Side-chain replacements in a minibinder against a Cytophagales phosphohistidine phosphatase

A binder at this site must cover a loop-rich surface of mixed chemistry, where arginines and acidic side chains lie among aromatic rings, prolines and exposed backbone. Burying a charged group costs it its water, so each contact has to repay the solvation it removes. The target is a phosphohistidine phosphatase from Cytophagales, and the binder is a helical protein of 86 residues. All structures and outcomes here come from structure prediction, and none has been tested experimentally.

Target sequence: MKKLFLLRHAQTEGYSLSNPDSKRKLTEHGIQDAMRLGQLLHEENFEVDKIVSSVAIRAQTTARLIANGMKYPPSQIQIEEDLYQCSEVDLLRFINQIDDNSINNLFLVNHNPAVSALIYLLAEKDYGFLSPCSLVIFSFDVENWTEITRGSGTVEEIRVPENGFEVVAL

Starting binder: SKEYQKYVLEAILIQLKEAIEKGKKVNKDDFLEMLSEAGLPKKHLEKAIVYLERFEKALNSGDIEEAEKVFEEFEKFANKLMEELS

Modelled complex:
């Protein structure tokens, strides 16, 4: 059994024509959402073997805040340049290339539109456009990450900041 | 990259159309973030801001006819831009 914790990074500063996209920072609200989610996941005894983030500062900051709340060592967060400005096919390719089978619970922090498109690809069901700091937890009845493909994912939980990260009825 | 810019534009068009069909509210900043992340040139971002602000206002106030009109205008803009990126 493999699990994917798929997260859109937390709320960021509005776009700026003069501010490089990769350098945009989380808002105070986004910081609080990520901290609350990390704490909640710890309190509910969720376990994560690997946290992966894109290089964007907003994704890295989100990942670090969640890691702190979960008591996951922030120095062990894997930062991936190739997961910035990528498609859902690129995300799936990254997942398929994981050859460390001691990783059963993968936490992936990324961006729209790719995260929302990946949800549709894995579940073959429309769960809508993922809002900032919203978490979808997938389970896969597979032995290896290479077996993950279109339609192979079951959505187990959805957690959104708008309702305090309560379990959303599926 | 130009390929990523086309990917993002196509994804936004799909999402806007779905929002109209399902009557879902939107936040224009989500789409502008994606376009900025894609590296869309400033002149195109400035035009997109105008369309997406009008779309957000129309759709979120329940003015479906205006939202559809703005969507069609934005779709023409996006299709022309994607053609230039090819």
């Amino acid at each position: 059994m493999k699990k994917l914790f798929l997260l859109r990074h937390a709320q960021t500063e509005g776009y700026s024509l003069s501010n490089p996209d990769s350098k945009r920072k989380l808002t105070e609200h986004g910081i609080q959402d990520a901290m609350r989610l990390g704490q909640l996941l710890h309190e509910e005894n969720f376990e994560v073997d690997k946290i992966v983030s894109s290089v964007a500062i907003r994704a890295q900051t989100t990942a670090r805040l969640i890691a702190n709340g979960m008591k996951y060592p922030p120095s062990q967060i894997q930062i991936e340049e190739d997961l910035y400005q990528c498609s859902e096919v690129d995300l799936l390719r990254f997942i398929n290339q994981i050859d460390d089978n001691s990783i059963n619970n993968l936490f992936l922090v990324n961006h729209n539109p790719a995260v929302s498109a990946l949800i549709y690809l894995l579940a073959e069901k429309d769960y809508g456009f993922l809002s900032p700091c919203s978490l979808v937890i997938f389970s896969f009845d597979v032995e290896n990450w290479t077996e993950i493909t279109r339609g192979s994912g079951t959505v187990e939980e959805i957690r959104v900041p708008e309702n305090g990260f309560e379990v959303v009825a599926l | 990259s130009k390929e990523y810019q086309k990917y993002v534009l196509e994804a936004i068009l799909i999402q806007l159309k779905e929002a109209i069909e399902k009557g879902k509210k939107v936040n224009k900043d989500d789409f502008l973030e994606m376009l900025s992340e894609a590296g869309l040139p400033k002149k195109h971002l400035e035009k997109a801001i105008v369309y997406l602000e009008r779309f957000e206002k129309a759709l979120n106030s329940g003015d479906i006819e205006e939202a559809e009109k703005v969507f069609e205008e934005f779709e023409k803009f996006a299709n022309k831009l994607m053609e230039e990126l090819s």

The binder initially lays helix 1 along the target's Gln85 to Glu88 stretch, Pro113 and Phe129. Helix 2 meets Tyr15 and several arginines, and helix 3 touches Tyr15 and Leu17. Each step modifies the best design so far, called the template, and is compared with it.

Step 1, S36L/E37A, leaves the binder far less likely to bind, by the model. In helix 2 of the template, Ser36 rests on the target's Tyr15, while Glu37 forms a salt bridge with target Arg58 and a backbone hydrogen bond to Gln85. The variant has no reliable placement. Crowding by leucine or loss of the long side chain at 37 could be responsible, and neither replacement is kept.

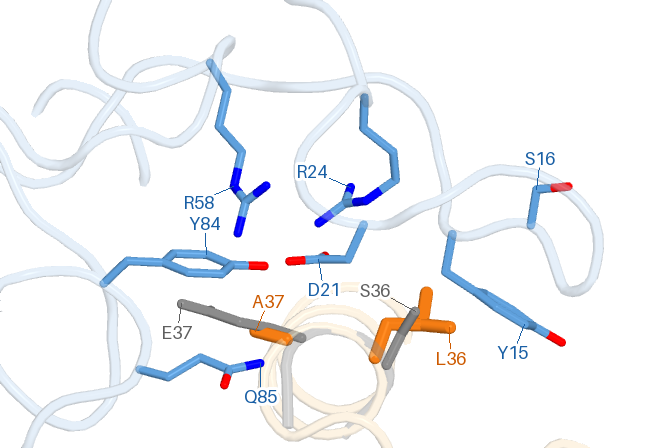
S36L/E37A laid onto the template's pose near target Tyr15, Arg58 and Gln85, with old side chains gray, new ones orange and target residues blue. Here and below, any dashes link polar atoms that lie close in one sampled model; a bond that most other predictions lack is treated as absent in the text.

Step 2, M34S/S36A, also makes binding much less likely in the model. Binder Met34, in helix 2, lies against the target's Asn112, Pro113 and Phe129, and serine offers little of its nonpolar surface. No dependable pose emerges, however, and the effect cannot be separated from that of removing the hydroxyl at 36. The template stands.

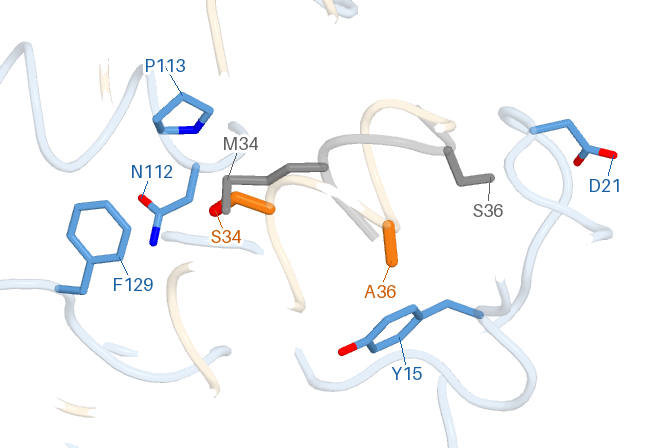
M34S/S36A with target Tyr15, Asn112, Pro113 and Phe129.

In step 3, E37K/I49L, the predicted likelihood of binding falls steeply. Lys37 gives up the Arg58 salt bridge to lie on the target's Tyr84 and His111, hydrogen-bonding to the Tyr84 backbone. In helix 3, Leu49 fails to hold the contact Ile49 made with target Tyr15. Binder Leu32 also leaves Tyr15, and Leu45 leaves Leu17. A positive charge near arginines and a loosened grip on this loop are both plausible costs. The pair is discarded.

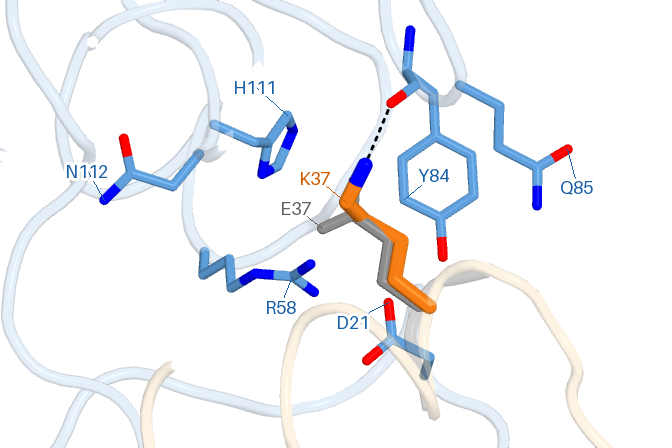
E37K with target Asp21, Arg58, Tyr84 and His111.

Step 4, A11K/S36A, gives a design that the model finds more likely to bind. Ala11, in helix 1, touched only the target's Pro113. Lysine preserves that contact and extends its amine to form a salt bridge with target Glu88. Ala36 sits on Tyr15 as serine did. The new ion pair is an attractive explanation, although alanine's preference for helices may contribute. Both replacements enter the template.

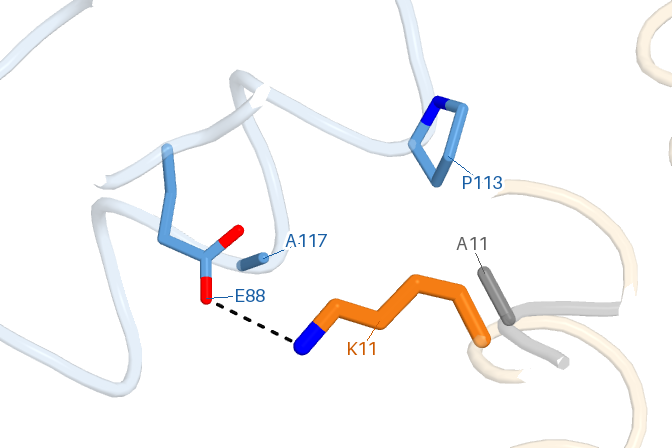
A11K with target Glu88, Pro113 and Ala117.

With Y7T/M34D/E37A in step 5, the binder becomes far less likely to bind, by the model, and cannot be placed with confidence. Binder Tyr7, in helix 1, covers the target's Ser87 and Pro113 and hydrogen-bonds to the side chain and backbone of Glu88, a reach threonine lacks. Asp34 puts a charge where methionine met Pro113 and Phe129. Ala37 cannot form the salt bridges that Glu37 now makes with Arg24 and Arg58. Any of these could matter, and all are dropped.

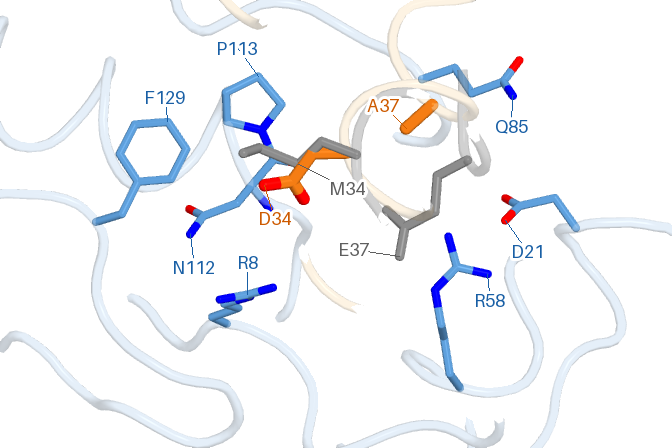
E37A and M34D with target Arg58, Gln85, Pro113 and Phe129.

Step 6, Y4Q, sharply lowers the modelled chance of binding. Binder Tyr4, near the start of helix 1, lies against the target's Gln85 and Cys86, and with glutamine there the model settles on no clear pose. Since nothing else changes, the broad, rigid ring appears to provide support that a flexible amide cannot. Tyr4 stays.

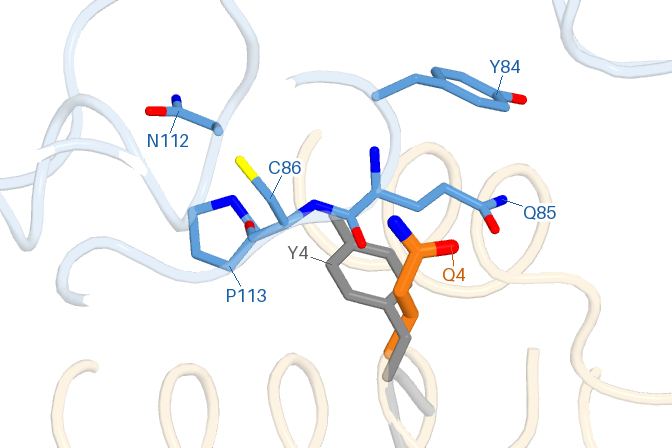
Y4Q laid onto the template's pose beside target Gln85 and Cys86.

After step 7, E18F, the design is more likely to bind, by the model. Binder Glu18, farther along helix 1, sat close to the like charge of the target's Asp126. Phenylalanine instead lies across Asp126, Tyr127 and Gly128. Binder Gln15 gains contact with Gly128 and a hydrogen bond to the Phe129 backbone, while Lys22 loses its salt bridge with Asp126. Relief of repulsion and new packing seem to outweigh that loss, and Phe18 is carried forward.

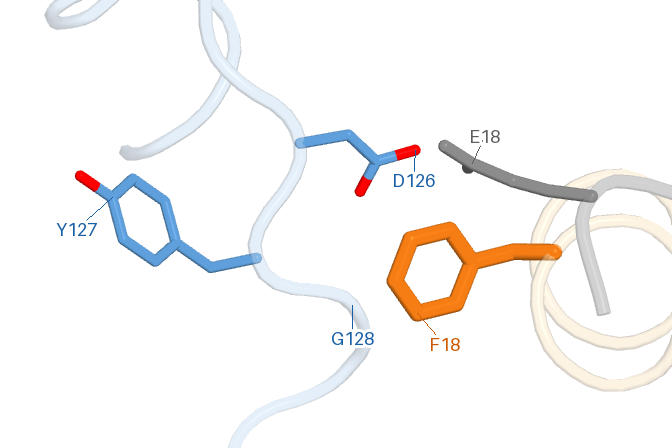
E18F with target Asp126, Tyr127 and Gly128.

Step 8, Y4E, yields a binder judged much less likely to bind. The ring is again removed from the target's Gln85 and Cys86, and again the placement is uncertain. Because both a neutral and a charged replacement fare poorly, the shared loss of aromatic surface is a simpler explanation than charge. The template is unchanged.

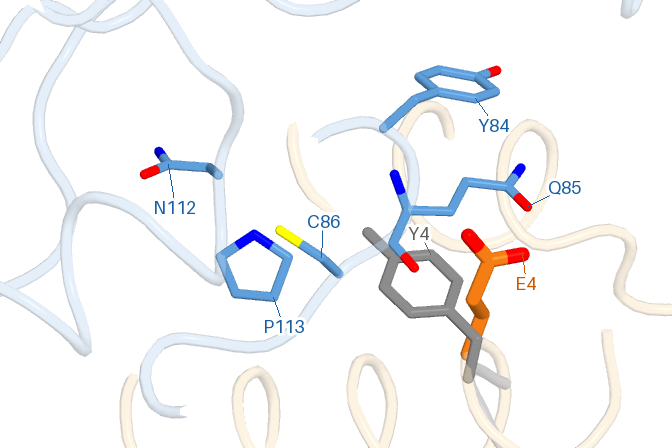
Y4E laid onto the template's pose near target Tyr84, Gln85 and Cys86.

Step 9, E37L, leaves the predicted likelihood of binding about the same. Leucine trades the salt bridges with the target's Arg24 and Arg58 for packing on Tyr84 and His111, retaining the backbone hydrogen bond to Gln85. Elsewhere, binder Tyr7 gains packing on Glu88, and Phe18 slips off Tyr127. Nonpolar contact can apparently substitute for the ion pairs at 37, but with no clear gain the template keeps glutamate.

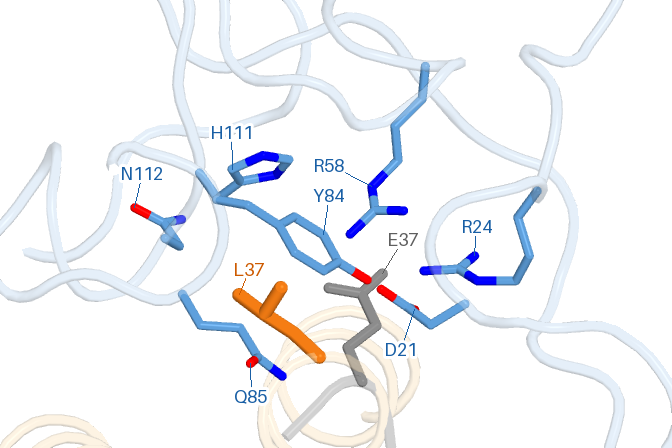
E37L with target Arg24, Arg58, Tyr84 and His111.

By the model, step 10, Y7A/F18Y/F31W, makes binding far less likely. Alanine strips binder position 7 of its ring and its hydrogen bonds to target Glu88. Tyr18 adds a hydroxyl to the ring that lay on the Asp126 loop, and Trp31 enlarges the helix 2 side chain resting on target Phe129. No trustworthy pose results. Losing Tyr7 is a suspect shared with step 5, though neither step isolates it. The variant is set aside.

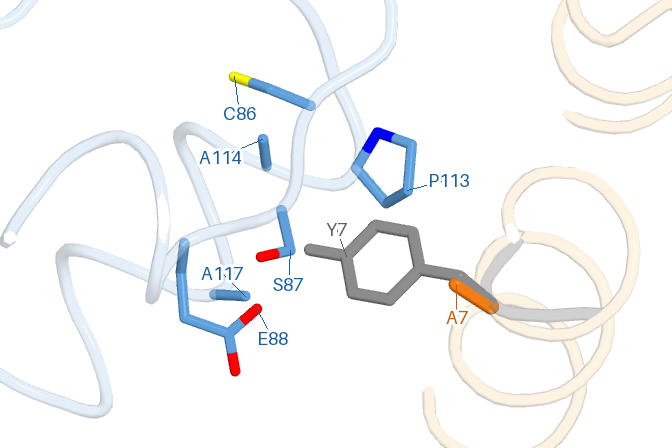
Y7A laid onto the template's pose near target Ser87, Glu88 and Pro113.

Step 11, Y4Q/D30E/A36S, brings a large drop in the modelled likelihood of binding. The binder shifts, and Gln4 hydrogen-bonds to the backbone of target Cys86 and touches Ser87. In helix 2, Glu30 keeps aspartate's salt bridge with target Arg8 and also reaches Pro132, while Ser36 remains on Tyr15. Binder Tyr7, however, loses Ser87 and its hydrogen bonds to Glu88. Together with step 6, this suggests that Tyr4 helps hold helix 1 in position. Nothing is retained.

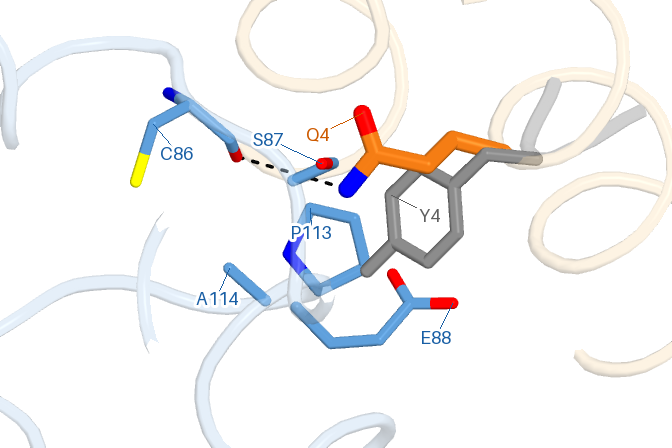
Y4Q with target Cys86, Ser87 and Glu88, the old binder laid onto the new pose.

Step 12, Q15G/M34S/E37M, produces a binder that is more likely to bind, by the model. In helix 1, Gly15 only grazes the target's Phe129, giving up glutamine's packing and hydrogen bond. Ser34 exchanges methionine's packing for a hydrogen bond to the backbone of target Asn112. Met37 spreads over Asp21, Tyr84 and His111 and keeps the backbone bond to Gln85. Its flexible, uncharged chain may suit this mixed surface, but no replacement can be credited individually. M34S also appeared in the unfavorable step 2, so its effect seems to depend on the surrounding residues. All three join the template.

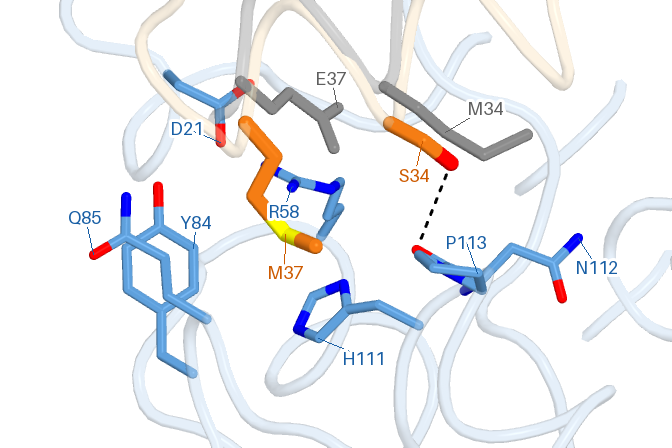
E37M and M34S with target Asp21, Tyr84, His111 and Asn112.

In step 13, F18Y/A36L, the model rates binding much less likely. Binder Tyr18 makes no stable contact where phenylalanine covered the target's Asp126 to Gly128, and Leu36 reaches beyond Tyr15 to Asp21. The pose moves, taking binder Tyr4 off Gln85 and Tyr7 off Ser87 and the Glu88 backbone. The larger side chain at 36 may displace the binder, consistent with step 1, or the added hydroxyl may fit poorly, consistent with step 10. The template is kept.

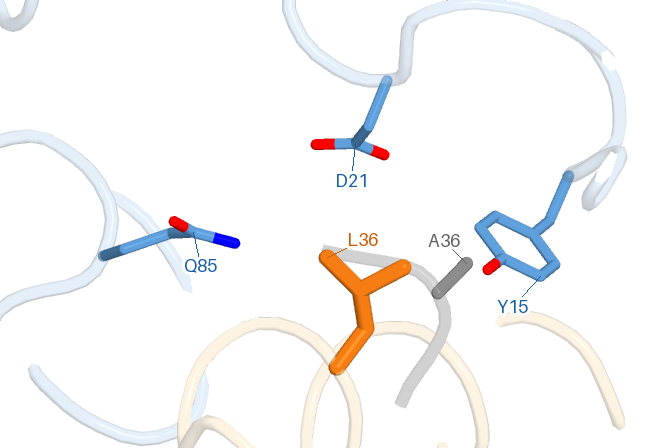
A36L with target Tyr15, Asp21 and Gln85.

Step 14, I12F, greatly reduces the predicted chance of binding. Binder Ile12, in helix 1, only brushes the target's Phe129, whereas phenylalanine packs against it. Binder Glu33 gains a hydrogen bond to His9, and Tyr7 loses its packing on Glu88. These modest changes do not explain so large a decline. Ile12 remains.

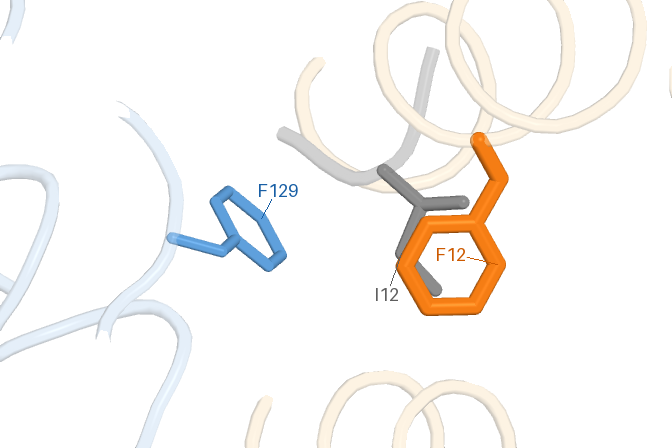
I12F with target Phe129.

Step 15, M37K/A38V/L45V, is far less likely to bind than the template, by the model. Lys37 keeps the contacts with the target's Tyr84, His111 and Gln85, loses Asp21 and adds a hydrogen bond to the Asn112 backbone. Its neighbor Val38 scarcely meets Gln85, like the alanine before it, and Val45 in helix 3 touches Leu17 as well as Tyr15. The contacts show no obvious defect. A lysine near Arg58 may be costly, as suspected in step 3, and the branched valines may destabilize their helices. The replacements are not adopted.

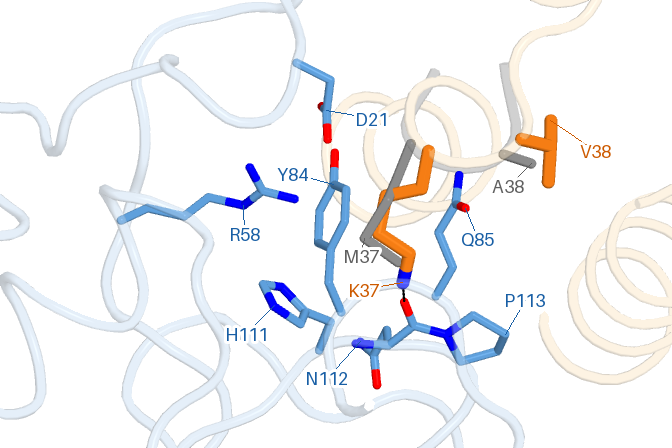
M37K and A38V with target Arg58, Tyr84, Gln85 and His111.

The best design is that of step 12, which carries A11K/Q15G/E18F/M34S/S36A/E37M. The model places it confidently and finds it far more likely to bind than the starting binder.

Final binder: SKEYQKYVLEKILIGLKFAIEKGKKVNKDDFLESLAMAGLPKKHLEKAIVYLERFEKALNSGDIEEAEKVFEEFEKFANKLMEELS

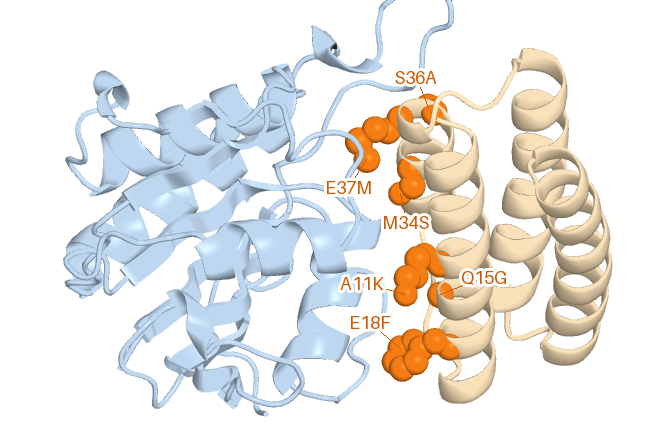
The final complex, with the target pale blue, the binder pale orange and side chains that differ from the start as orange spheres.

For this target, the predictions favor aromatic side chains along helix 1 of the binder. The evidence is most direct for Tyr4 against the target's Gln85 and Cys86, and for Phe18 on Asp126 to Gly128. Combined replacements also support Tyr7 on Ser87, Glu88 and Pro113, and a lysine at 11 that reaches Glu88. On helix 2, the favored design has small residues at 34 and 36, beside the target's Asn112 and Tyr15, and methionine at 37 over Tyr84 and His111, where glutamate and leucine are also tolerated. Binder Asp30 and Glu33 pair with the target's arginines, Phe31 rests on Phe129, and Lys42 and Leu45 meet Leu17 and Tyr15, although none of these was varied alone.

The predictions argue against glutamine or glutamate at binder position 4, an acid at 18 facing Asp126, and phenylalanine at 12. More tentatively, since they were tried only in combination, they disfavor shortening Tyr7, tyrosine at 18, aspartate at 34, leucine at 36, and alanine or lysine at 37.